# Reading a nanobody interface, side chain by side chain

The target is a predicted DNA-binding protein of the MmcQ/YjbR family from Clostridium.

Target sequence: MDLNEIKQYCHNKKGVSDKFPFDDETLTIKVGSRMFLLTNIRSSVLKISLKCEPLFSIDLRRDYKAVEPGYHLNKKHWNTVTVGEDVDDDKIKFLIDMSYDLAFKGLKKSEKLEILNDL

Starting nanobody: QVQLVESGGGLVQAGGSLRLSCAASGFTFSSSLFAWFRRAPGKEREFVAAINTSGSSTFYTDSVKGRFTISRDHAKNTVSLQMNSLRPEDTAVYYCATVLGYSIEFYWGQGTRVTVSA

The two are predicted to dock like this:
């Protein structure tokens, strides 16, 4: 997958928006008010930072060279994944799904209802 | 009250099959992803398989890919793990897990024991 395919996959989900809240090169993809994907759009190597459950993160970092502790993020709850290495596209899609779900569940109830009702 | 109840464990010979089930209650099943983990005697808990909220995306650890299938049934509020071509190294307690509310850490069931004899 390339960056455009990843962005499209994210935007097929409800309540998704793109922001550059830190600088002009760090793309942040959010569900409502919460981030679930970060990437540097100027890097020649595509790396995406995703939320992940801590015990699953331990297994991922052990089993996949592409998976490292989250760069500049809470390392307990974030991984950085290099795209195009030993994690295939189906696994990348699942990791995006988990990150979205974790971020969505962290939203206030009113925000969740707004997202679900806006279809 | 949140509950995850695993069932379907037992004793089986190598090459055999088992189907594990996880019955979920006390939370919105259709908005939760699920995972199976296992713990072999004397070892730490390890990831086996996971399924997203819609069931359209799955993730398997390499040692079970092609042999195990995770699925979910929204009508019955159950998640299943079909385990085929079982090996002695698959012997473990198998745990169903999901994420609830704000916490990003898994909520766990009590587990079901699987024993695969040579």

The site is mostly helical. The target's F56, L60, F94, M98 and L102 offer a hydrophobic surface, alongside the charged E53, D97, D101 and K105. The nanobody meets it with all three CDR loops and several framework residues. Numbering runs sequentially along each chain, without an antibody scheme.

All structures and outcomes here come from predicting and scoring complexes, not from measurement. Each variant is built on and compared with the best design so far, called the reference.

## CDR2 and the hydrophobic patch

F59I, in CDR2, makes the modelled interface deteriorate sharply. The phenylalanine nestles among the target's F56, L60, Y64, K91, F94 and L95, and with isoleucine the nanobody cannot be placed reliably. A smaller, branched side chain probably cannot cover the same surface.

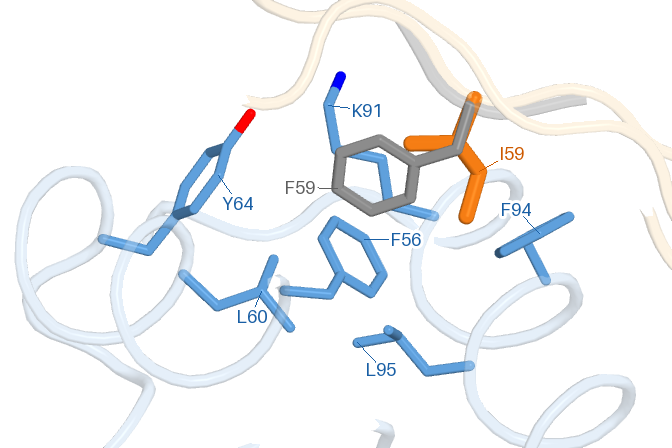
F59I, laid onto the earlier pose, with the old side chain gray, the new one orange and target F56, L60, Y64, K91, F94 and L95 blue. Here and below, any dashes link polar atoms that lie close in one sampled model; the description keeps to bonds found in a majority of the models.

## The loops around target K105

S31L, in CDR1, is predicted to be helpful and becomes the reference. Serine and leucine both hydrogen-bond to the target's K105 through their backbone, so the contacts leave the gain unexplained.

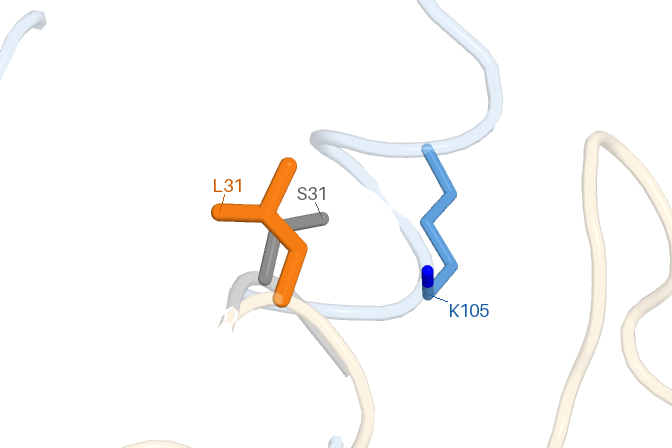
S31L beside target K105.

The CDR3 change G101Y is inferior by the score and is dropped. Glycine only grazes the target's K105, while tyrosine leans against and hydrogen-bonds to its K112. Binder V99 gains a backbone bond to target K105, but binder Y102 leaves target G106. Fitting in the ring may cost more than the new contacts repay.

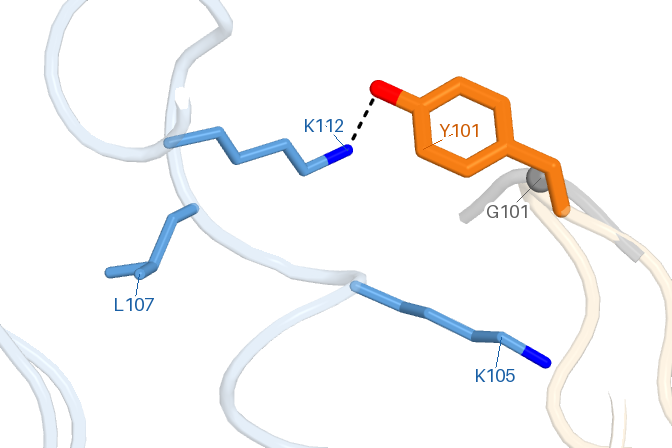
G101Y with target K105, L107 and K112.

## CDR2 beside target D97

S57K is predicted to be very harmful. Serine hydrogen-bonds to the target's D97 and the backbone of its F94; with lysine, no dependable binding mode emerges. A positive charge might seem to suit the aspartate, but lysine is probably too long to reproduce these close bonds.

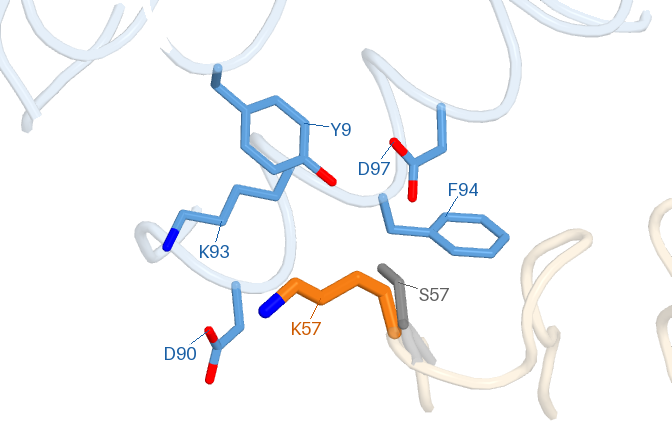
S57K near target D90, K93, F94 and D97.

## CDR3 along target E53 and P54

With F106R, the modelled interface deteriorates greatly. Phenylalanine rests on the target's E53 and bonds to it through the backbone. Arginine forms a salt bridge there and touches target L55, but framework F37 loses target F56, and framework F47 loses its bond to target D59. The charge pair appears to come at the framework's expense.

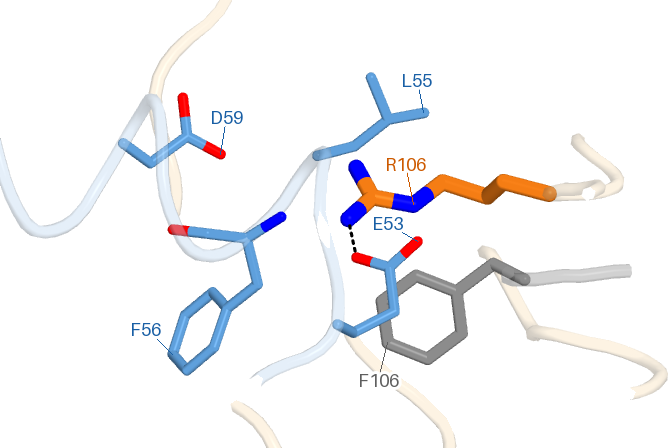
F106R with target E53, L55, F56 and D59.

E105H is predicted to be harmless, though the reference stays. Histidine keeps the contact with target P54 and gives up the salt bridge to target K76, suggesting that this bridge contributes little.

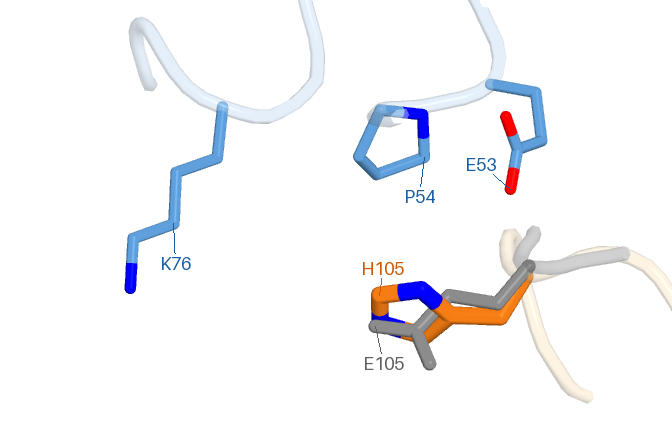
E105H with target E53, P54 and K76.

## Across the three loops

Combining L31Y in CDR1 with S57A, T58V and F59L in CDR2 gives a far inferior variant by the score. Its placement is uncertain. Alanine lacks the hydroxyl that bonded to target D97, and leucine lacks the ring that covered the hydrophobic patch. Both are plausible causes, but the four changes cannot be separated.

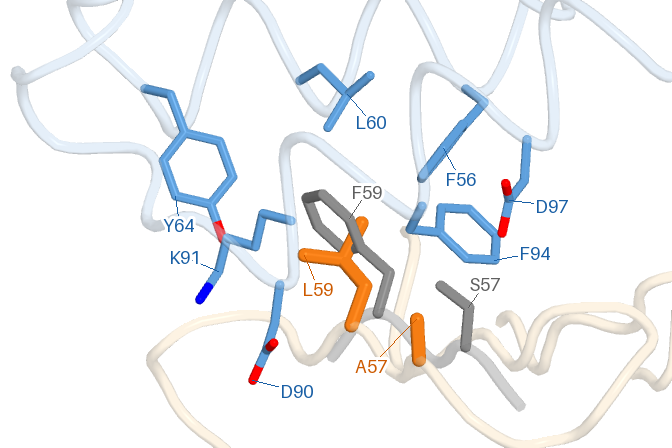
F59L and S57A facing target F56, L60, Y64, F94 and D97.

G101L, in CDR3, is predicted to be strongly harmful. Where glycine brushed target K105, leucine leaves no trustworthy complex to inspect. Together with the tyrosine result, this suggests that bulky, largely nonpolar side chains fit poorly here.

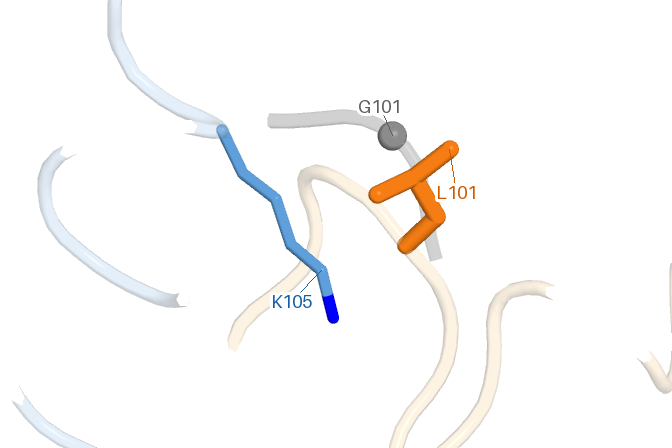
G101L beside target K105.

The modelled interface deteriorates markedly under N52Q and T53I in CDR2 plus V99I and Y102L in CDR3. The longer glutamine moves its hydrogen bond from target D97 to target D101, and binder I53 finds no stable partner. Position 99 shifts from target L102 to target E53, while the new leucine only skims the target where tyrosine lay against its K105 and G106. Framework F37 also loses target F56, so the disturbance seems widespread.

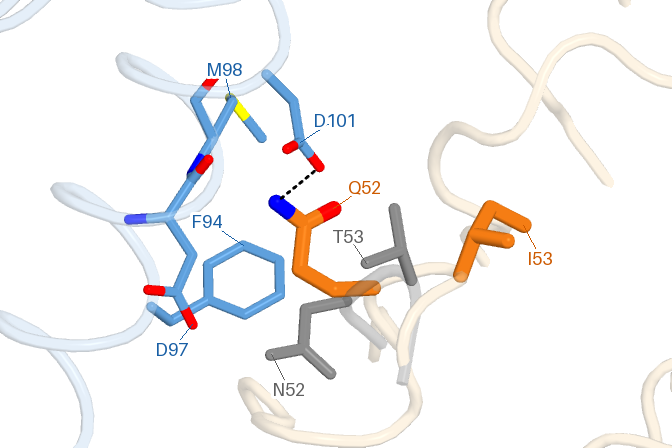
N52Q and T53I with target F94, D97, M98 and D101.

A variant carrying S32R, I51F, T53Y and F106L is also far inferior by the score. The first three put larger side chains where there was only faint contact with the target's K105, F94 and D101, respectively. The fourth removes the ring lying on its E53. With no reliable pose, the cause stays open.

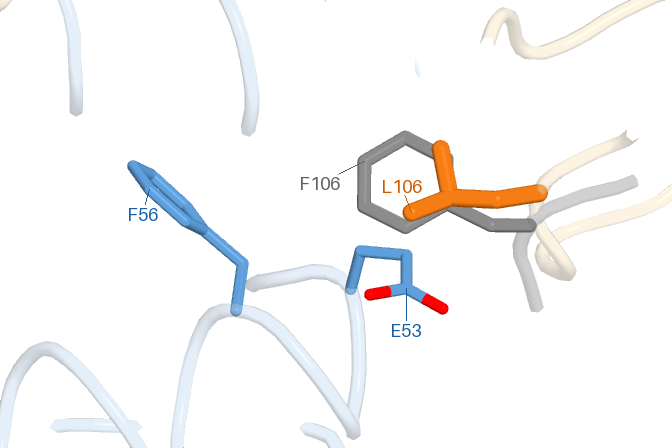
F106L with target E53 and F56.

## The base of CDR3

F106D alone is predicted to be very harmful. Aspartate touches target L55 in place of target E53, whose like charge may repel it. Farther away, binder N52 loses its bond to target D97, and binder V99 leaves target L102. Since both charges fare badly at position 106, the aromatic ring probably helps seat the nanobody.

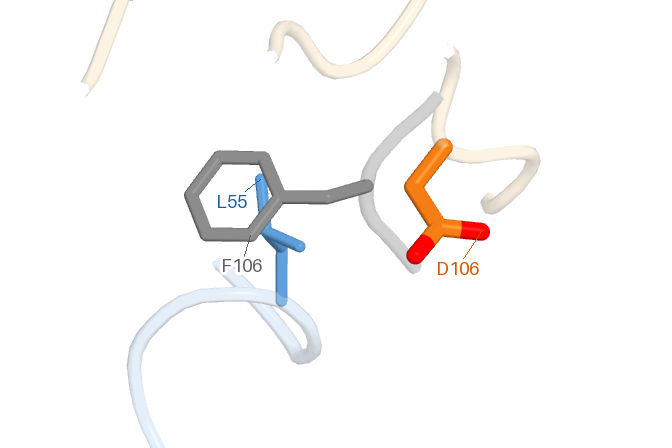
F106D beside target L55, with the old binder laid onto the new pose.

## CDR2 beside target D101

With T53A the modelled interface improves, and this variant becomes the reference. Threonine hardly reaches the target's D101, whereas alanine bonds to it through the backbone, perhaps because a smaller side chain lets the loop approach. Binder L33 trades target D101 for target L102 and framework F37 picks up target L55, although binder L31 loses its bond to target K105.

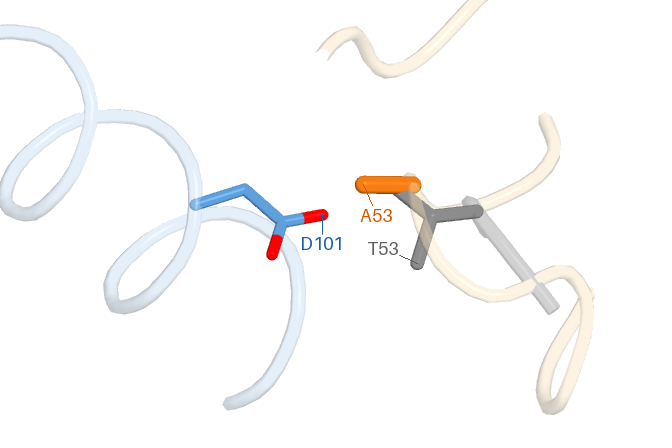
T53A beside target D101.

## CDR3 near target K76 and H77

E105L leaves the modelled interface about level and is not kept. Like histidine, leucine stays against target P54 without a bridge to target K76. Contact with the proline is what all three side chains share, and the charge appears dispensable.

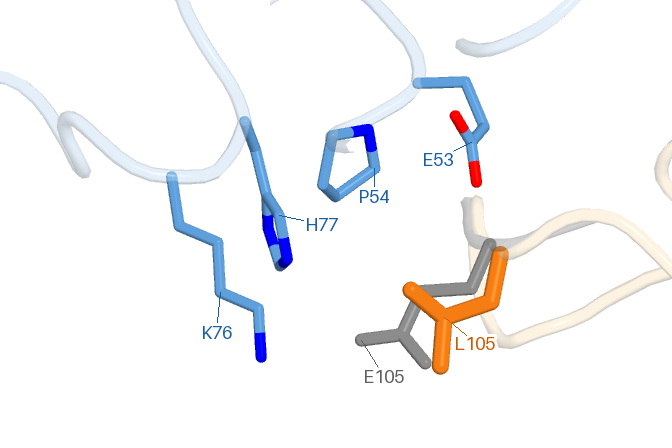
E105L with target E53, P54, K76 and H77.

Next door, I104Y is comparable by the score, so isoleucine stays. Tyrosine retains the contacts with the target's H77 and L102 and extends to its K51, while framework F37 loses target L55. There seems to be room for a ring, but no net benefit.

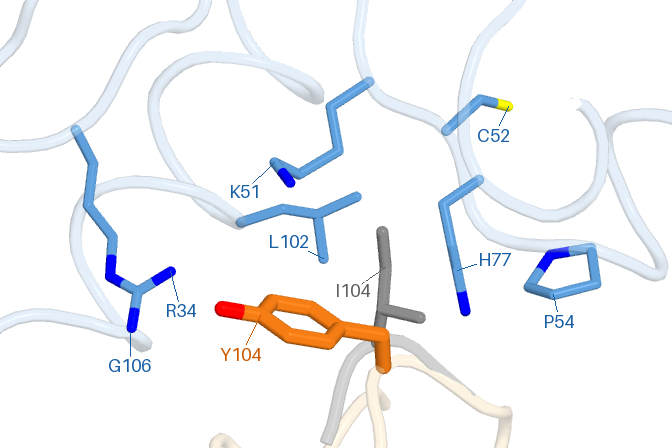
I104Y among target K51, H77 and L102.

## CDR2 and CDR3 along target F94 to K105

N52S and A53S in CDR2, with G101D and Y102E in CDR3, are together predicted to be helpful, and all four are carried forward. Binder S52 lies against the target's F94 and D97, without asparagine's hydrogen bond. Binder S53 keeps the backbone bond to target D101 and adds one through its hydroxyl.

In CDR3, the new aspartate forms salt bridges with the target's K105 and K112, which glycine could not. The glutamate exchanges tyrosine's contact on target G106 for a backbone-to-backbone bond with target K105. Small polar groups and complementary charge plausibly suit this stretch, but no single change can take the credit.

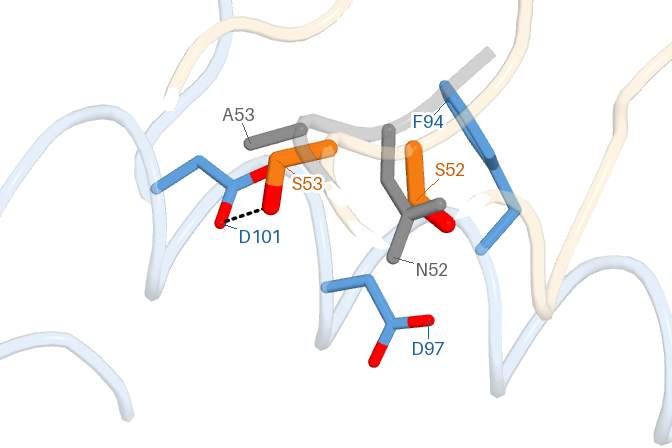
N52S and A53S with target F94, D97 and D101.

T58G, in CDR2, is predicted to be harmless, and the reference is unchanged. Both residues sit at the fringe of the target's D90 and F94. Elsewhere, binder D101 loses both salt bridges, binder E102 swaps its backbone bond for a bridge to target R34, and CDR1 gains hydrophobic contacts. Those particular lysine bridges may therefore be replaceable.

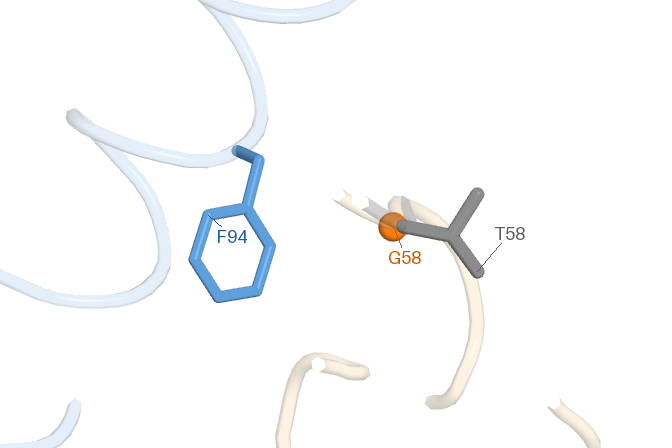
T58G beside target F94.

With S53L, T58D, E102T and I104V, the modelled interface deteriorates steeply. Leucine keeps the backbone bond to target D101 but lacks serine's hydroxyl, and aspartate remains peripheral near the target's acidic D90. Threonine loses the bond to target K105, while the shorter valine holds target H77 but no longer reaches target L102. Framework F37 again parts from target F56. These losses may add up, though their shares are unknown.

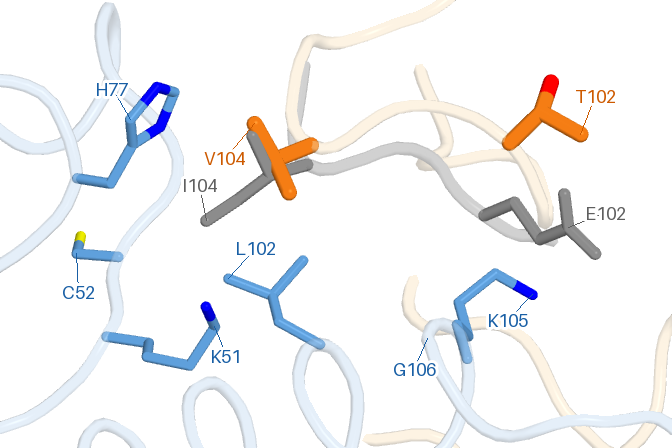
I104V and E102T with target H77, L102, K105 and G106.

## What this target wants

The best design overall is the reference carrying S31L, N52S, T53S, G101D and Y102E relative to the start. It is far superior to the start by the score, and its interface is predicted with confidence.

Its sequence: QVQLVESGGGLVQAGGSLRLSCAASGFTFSLSLFAWFRRAPGKEREFVAAISSSGSSTFYTDSVKGRFTISRDHAKNTVSLQMNSLRPEDTAVYYCATVLDESIEFYWGQGTRVTVSA

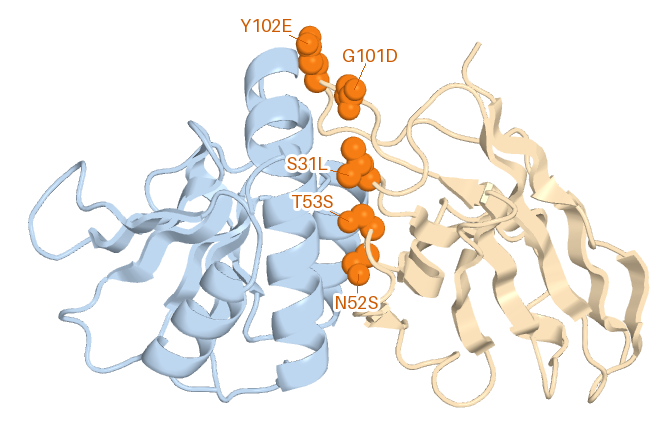
The whole final complex, with the target pale blue, the binder pale orange and side chains that differ from the start as orange spheres.

The predictions favor an aromatic core: binder F59 across the hydrophobic patch, framework F37 and F47 on target F56, and binder F106 against target E53. In CDR2 they favor small residues at 52, 53 and 57, with serines offering hydrogen bonds to the target's D97 and D101. Leucine is preferred to serine at binder position 31. Acidic residues at binder 101 and 102 suit the lysine-rich edge, at least in combination with the CDR2 serines.

Binder position 104 accepts isoleucine or tyrosine, and 105 accepts varied side chains that reach target P54. The models argue against an aliphatic residue at binder 59, lysine at 57, either charge at 106 and nonpolar bulk at 101. A new salt bridge or hydrogen bond is best judged alongside what the rest of the modelled interface gives up for it.